Side-chain swaps in a minibinder against a bacterial DUF721 domain-containing protein

The target, a DUF721 domain-containing protein: MSNKARSGRFRTLGEAAKNLLDARLGSKLKDYEAVQAWPDAAGPKIASRCVALGIKSDILYVTVPTKVWFTELKALKKKLILNVNQRVGREVIKDIKFITGSSKRKQ

The starting binder, 73 residues long: NNSAYKEEVIRIAEENYEDGASEFRKAIREAKKLAKENPEAAELLEKIEKLYRDFVEFMRGLIRKLKEILAEQ

Computed backbone of the complex, before any changes:
């Protein structure tokens, strides 16, 4: 007998476990998936210097080492967003914000 | 060159790792309770445990790489 696809209060052990995963891990899995996708989405040159730290409000935060890197990556932002989402297999980010050491204000 | 910036981004990465690891451990504890009473939950527990191991390995590598990059600046 199988409980995995049936409806009803007690069929839902799989549902209870899925709810646990979603409720407790949902945002961390989203963060993990995007951060994990970043190196391949950005390619080895960018990934060797720029590290994805996580997501806040559907925005991926990425460190960049210099203002030159910031300018270069800003020009590639739309492609980088597409590449991250494509590698995850769903839309997990809507934007990327690049963080530099000389940032005077947040964003 | 900005040491406050370097320390802050390392701190953010370490907090994200610690927060994620904590939530995984809580989810694993809950899934173990379910699997103890309901053997059909064992597959979900195994999936969560694998995700946790992959998360830990990846985040440790990420934090090490971040520190190496920042140390060279």
């Amino acid at each position: 007998m199988s409980n995995k696809a049936r409806s009803g209060r007690f069929r839902t052990l799989g549902e209870a476990a899925k709810n646990l995963l979603d409720a407790r891990l949902g945002s961390k899995l989203k963060d993990y998936e995007a951060v994990q996708a970043w190196p391949d989405a950005a390619g080895p040159k960018i990934a060797s210097r720029c590290v994805a730290l996580g997501i806040k409000s559907d925005i991926l935060y990425v460190t960049v080492p210099t203002k030159v890197w910031f300018t270069e990556l800003k020009a590639l932002k739309k492609k980088l967003i597409l590449n991250v989402n494509q590698r995850v297999g769903r839309e997990v980010i809507k934007d990327i914000k690049f963080i530099t050491g000389s940032s005077k204000r947040k964003q | 060159n900005n040491s406050a910036y370097k320390e802050e981004v390392i701190r953010i990465a370490e907090e994200n790792y610690e927060d994620g690891a904590s939530e995984f451990r809580k989810a694993i504890r809950e899934a173990k309770k379910l699997a103890k009473e309901n053997p059909e939950a064992a597959e979900l527990l195994e999936k969560i445990e694998k995700l946790y191991r992959d998360f830990v390995e990846f985040m440790r590598g990420l934090i090490r790489k971040l520190k190496e990059i920042l140390a060279e600046q």

The site has a helical part, where target Leu13, Ala17, Leu20, Leu25 and Tyr32 offer nonpolar surface alongside the positively charged Arg24 and Lys28, and a strand part that includes target Val51, Leu53, Thr63 and Ile99. The binder lays two helices across both.

All structures and binding effects here are computed rather than measured, and they may be mistaken. Each variant makes one swap in the binder and is compared with the baseline, the best design so far.

Problem: Predict the consequence of phenylalanine in place of Leu34 for target engagement.

Solution: Engagement is predicted to stay about the same, so the baseline stands. Leu34, in the first helix, rests against target Leu13 and Ala17. Phenylalanine meets target Phe10 instead, and binder Ile69 loses contact with target Ser48. One nonpolar contact seems to substitute for the others.

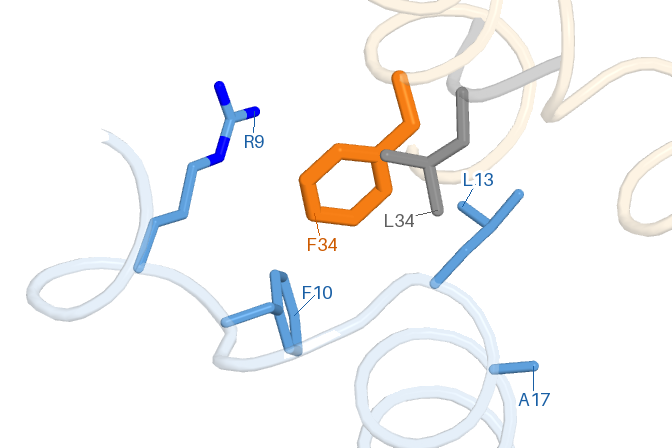
Phenylalanine (orange) in place of Leu34 (gray), with target Phe10, Leu13 and Ala17 in blue. In every panel, a dashed line is a polar contact in that particular model; the discussion ignores those that don't recur across predictions.

Problem: With glutamate in place of Gly20, is the variant a stronger binder than the baseline, or a weaker one?

Solution: A far weaker one, by prediction, so glycine stays. Gly20, in the first helix, just grazes target Lys28. The variant cannot be placed reliably on the target, so any explanation is tentative: there may be too little room for a side chain, even one whose charge complements lysine.

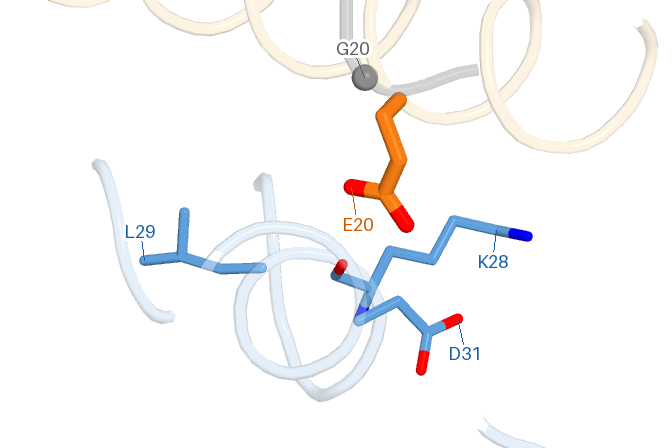
Glutamate in place of Gly20, with target Lys28, Leu29 and Asp31.

Problem: In short, what is the expected effect on binding of serine in place of Ala31?

Solution: Essentially none is expected, and serine is not adopted. Both small side chains only brush target Leu20 from the first helix, and the hydroxyl finds no partner on the target. Binder Asn38 and Ile69 lose their respective contacts with target Leu13 and Ser48, at no evident cost.

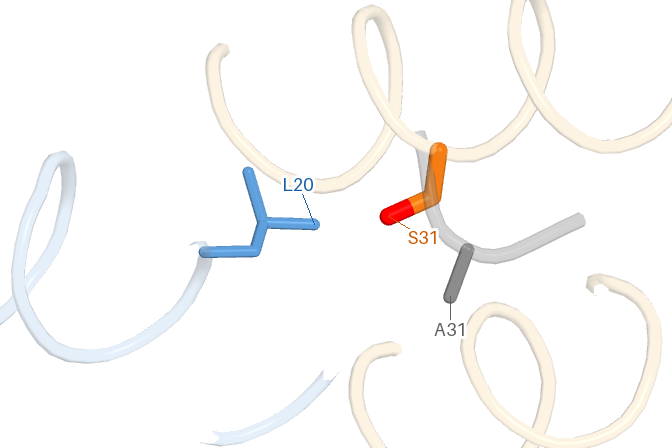
Serine in place of Ala31, with target Leu20.

Problem: Phenylalanine in place of Gln73: keep or toss?

Solution: Either, as predicted binding is about equal; the baseline retains glutamine. Both residues lie against target Pro65 from the binder's tail. Elsewhere, binder Leu51 gains target Leu21 and binder Leu66 gains target Leu53, while binder Asn38 and Ile69 lose target Leu13 and Ser48. The gains and losses may cancel.

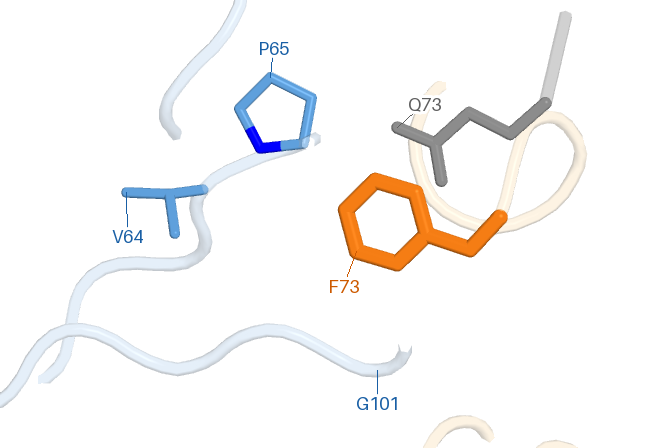
Phenylalanine in place of Gln73, with target Val64, Pro65 and Gly101.

Problem: Does arginine in place of Leu62 improve binding, or is it a liability?

Solution: Neither; it is modelled as neutral, and leucine stays. This second-helix position trades target Val51 for Val35, perhaps using arginine's nonpolar stem. Binder Glu23 and Leu66 pick up target Lys28 and Leu53 respectively, while binder Ile69 lets go of target Ser48.

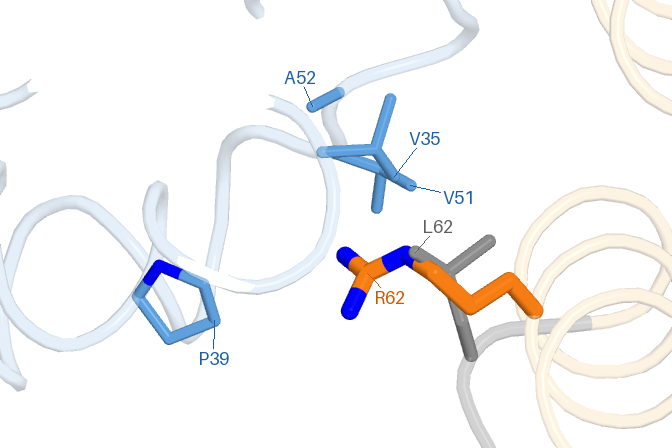
Arginine in place of Leu62, with target Val35 and Val51.

Problem: Say what tyrosine in place of Asp19 does to the interaction with the target.

Solution: It loosens the predicted interaction and is dropped. Asp19, in the first helix, sits at the fringe of target Lys28. Removing a negative charge near that lysine plausibly costs some attraction, but the variant's position is too uncertain to confirm this.

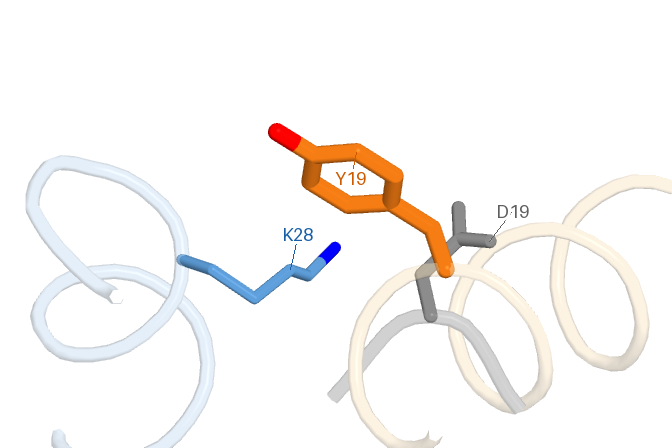
Tyrosine in place of Asp19, with target Lys28.

Problem: Predict how alanine in place of Phe24 affects target engagement.

Solution: Weaker engagement is predicted, so phenylalanine remains. Its ring reaches from the first helix to cover target Leu25. A methyl group would presumably leave that hydrophobic surface poorly covered, although no dependable bound arrangement emerges for the variant.

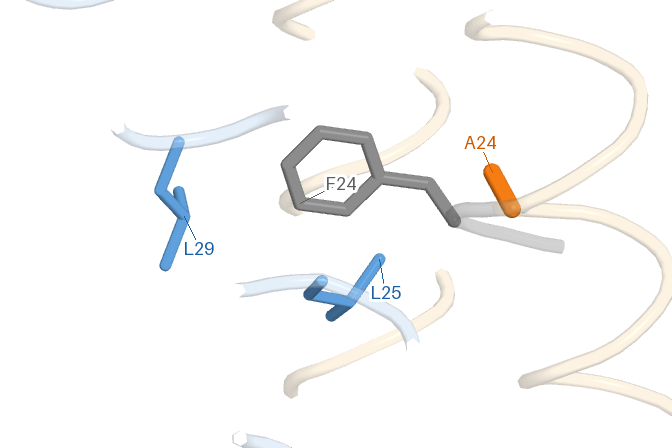
Alanine in place of Phe24, with target Leu25 and Leu29.

Problem: Which better describes the variant with tyrosine in place of Phe55: stronger than the baseline, or weaker?

Solution: A stronger binder, as computed, and it becomes the baseline. Phe55, in the second helix, only skims target Tyr32, whereas tyrosine settles against it. Binder Asn16 also gains a hydrogen bond to target Asp31, and binder Glu23 and Leu66 meet target Lys28 and Leu53, though binder Ile69 loses target Ser48. The added hydroxyl shows no hydrogen bond to the target, so the benefit may come from better seating.

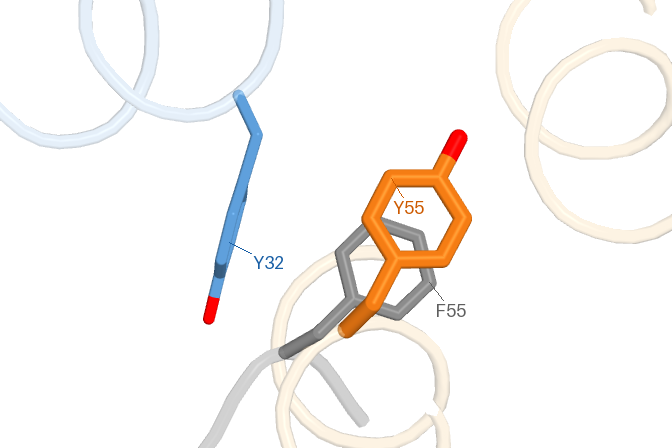
Tyrosine in place of Phe55, with target Tyr32.

Problem: Briefly, what should leucine in place of Ala31 do to binding?

Solution: It is expected to enhance binding, and it is carried forward. Where alanine hardly reaches target Leu20, leucine nestles against target Ala17 and Leu21. Since serine makes no difference here, the likely explanation is a hydrophobic gap that takes a longer side chain to fill.

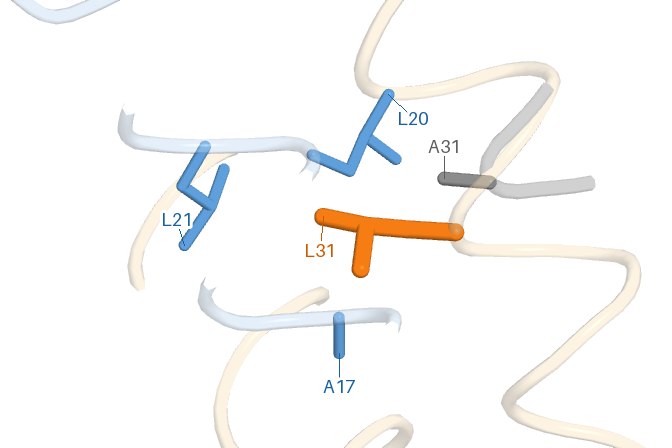
Leucine in place of Ala31, with target Ala17, Leu20 and Leu21.

Problem: Leucine in place of Asp54: keep or toss, as far as binding goes?

Solution: Toss; predicted binding worsens. Either residue makes only glancing contact with target Tyr32 from the second helix, and distant binder Val9 loses target Thr63. Leucine appears to add hydrophobic surface with nowhere to bury it.

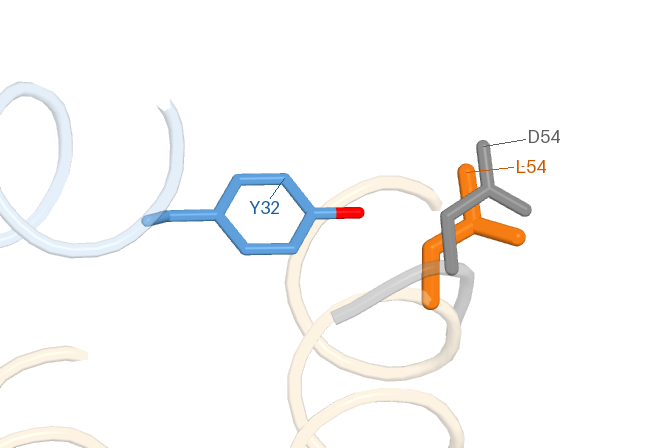
Leucine in place of Asp54, with target Tyr32.

Problem: Is arginine in place of Glu8 a help to binding or a liability?

Solution: It improves modelled binding and joins the baseline. Glu8, early in the first helix, has no consistent partner on the target, and arginine only just reaches target Ile99. So faint a contact explains little, though reversing the charge could suit the target's nearby surface or the binder's own helix.

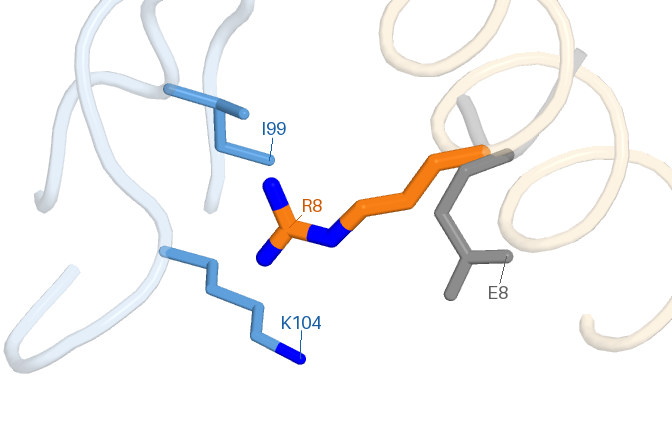
Arginine in place of Glu8, with target Ile99 and Lys104.

Problem: Say what becomes of the interaction with alanine in place of Glu40.

Solution: Nothing notable; the computed interaction holds, and the baseline is unchanged. At the start of the second helix, both residues merely graze target Gly14, suggesting that the carboxylate contributes little.

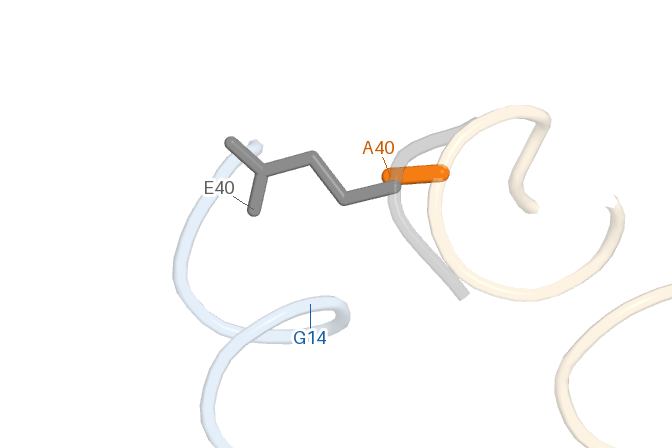
Alanine in place of Glu40, with target Gly14.

Problem: Predict the consequence for engagement of leucine in place of Phe24.

Solution: Engagement is predicted to weaken, and the swap is discarded. Leucine still lies against target Leu25, so a lost partner is not the explanation. With alanine also falling short, this position seems to favor the size or flat face of the aromatic ring.

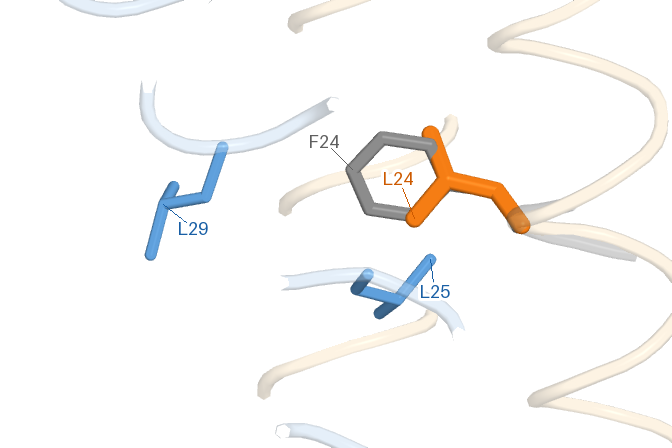
Leucine in place of Phe24, with target Leu25 and Leu29.

Problem: Does aspartate in place of Glu37 make a stronger binder than the baseline, or a weaker one?

Solution: Neither; it is predicted to bind about equally, and glutamate stays. At the end of the first helix, Glu37 skims target Phe10 and Leu13, while the shorter aspartate skims only the latter. The charge is conserved, and the lost touch appears dispensable.

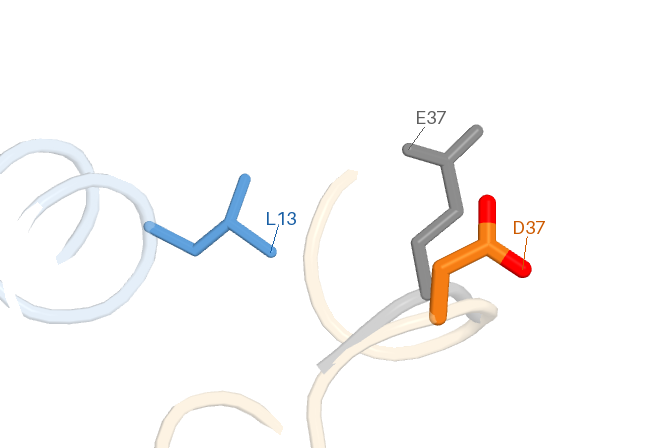
Aspartate in place of Glu37, with target Leu13.

Problem: What is the expected effect of leucine in place of Tyr55?

Solution: It is expected to diminish binding greatly, so tyrosine is retained. Leucine still contacts target Tyr32, but binder Glu23 no longer nestles against target Arg24. A short, branched side chain may seat the binder differently from a ring, though the contacts hardly account for so large a drop.

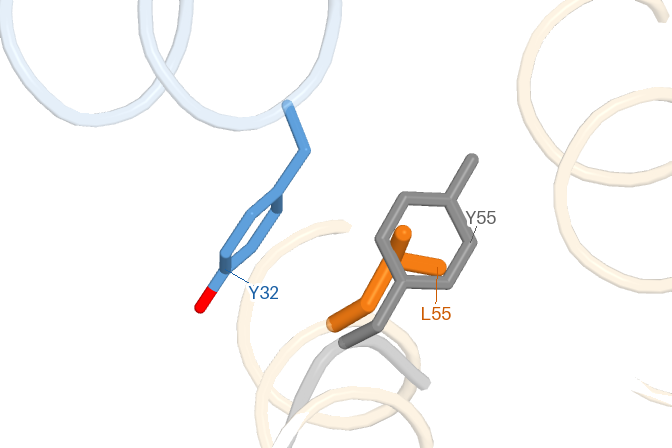
Leucine in place of Tyr55, with target Tyr32.

Problem: Methionine in place of Tyr55: keep or toss?

Solution: Toss; computed binding worsens. Methionine also reaches target Tyr32, but binder Asn16 loses a hydrogen bond to target Lys28. The penalty is smaller than with leucine, perhaps because a longer, flexible chain better imitates tyrosine's reach.

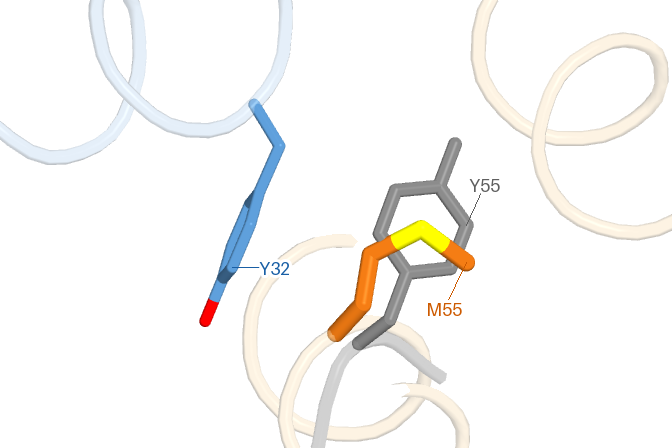
Methionine in place of Tyr55, with target Tyr32.

Problem: Does leucine in place of the binder's Ala13 improve binding, or is it a liability?

Solution: It improves predicted binding and enters the baseline. Alanine, in the first helix, scarcely meets target Leu53, while leucine presses against it. The gain probably comes from burying more of that nonpolar strand residue.

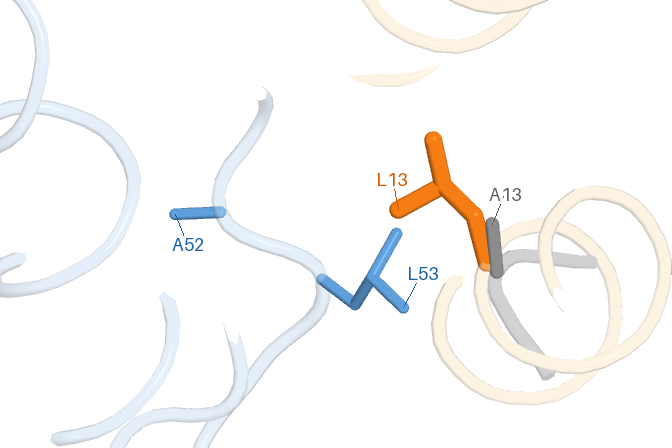
Leucine in place of Ala13, with target Ala52 and Leu53.

Problem: Say what alanine in place of Leu66 does to the interaction.

Solution: It loosens the modelled interaction severely, so leucine stays. Alanine keeps this second-helix position in contact with target Val51. However, binder Tyr5 loses both its hydrogen bond to the backbone of target Val64 and its packing against target Ile99, and binder Val9 loses target Leu53. Leu66 may therefore brace the first helix against the target's strands.

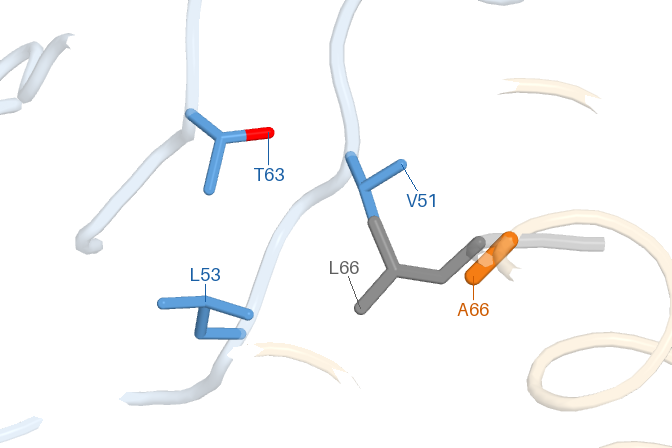
Alanine in place of Leu66, with target Val51, Leu53 and Thr63.

The best design overall carries arginine in place of Glu8, leucine in place of both Ala13 and Ala31, and tyrosine in place of Phe55. It is predicted to bind far better than the start, with a confidently modelled interface.

Its sequence: NNSAYKERVIRILEENYEDGASEFRKAIRELKKLAKENPEAAELLEKIEKLYRDYVEFMRGLIRKLKEILAEQ

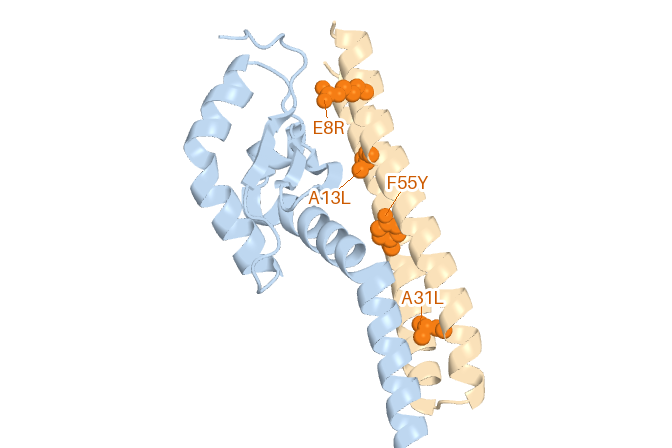
The final complex, with the target pale blue, the binder pale orange and the side chains that differ from the start as orange spheres.

What does this target want from a binder? Along the target's helices, the predictions favor leucine at binder position 31 against target Ala17, Leu20 and Leu21, phenylalanine at 24 against target Leu25, and tyrosine at 55 against target Tyr32. On the strands, they favor leucines at binder positions 13 and 66, covering target Leu53 and Val51. Arginine is preferred to glutamate at binder position 8, for unclear reasons.

Polar contacts complete the modelled interface. Binder Asp19 and Glu23 form salt bridges with target Lys28 and Arg24 respectively, while binder Tyr5 and Asn16 hydrogen-bond to the target's backbone, although of these only Asp19 is tested by a swap.

The predictions argue against shrinking binder Phe24 or Leu66, making Tyr55 aliphatic, putting glutamate at Gly20, or trading Asp19 for tyrosine or Asp54 for leucine. The swaps tried at binder positions 34, 37, 40, 62 and 73 change little. Added nonpolar bulk is favored where a small residue falls just short of a hydrophobic patch on the target.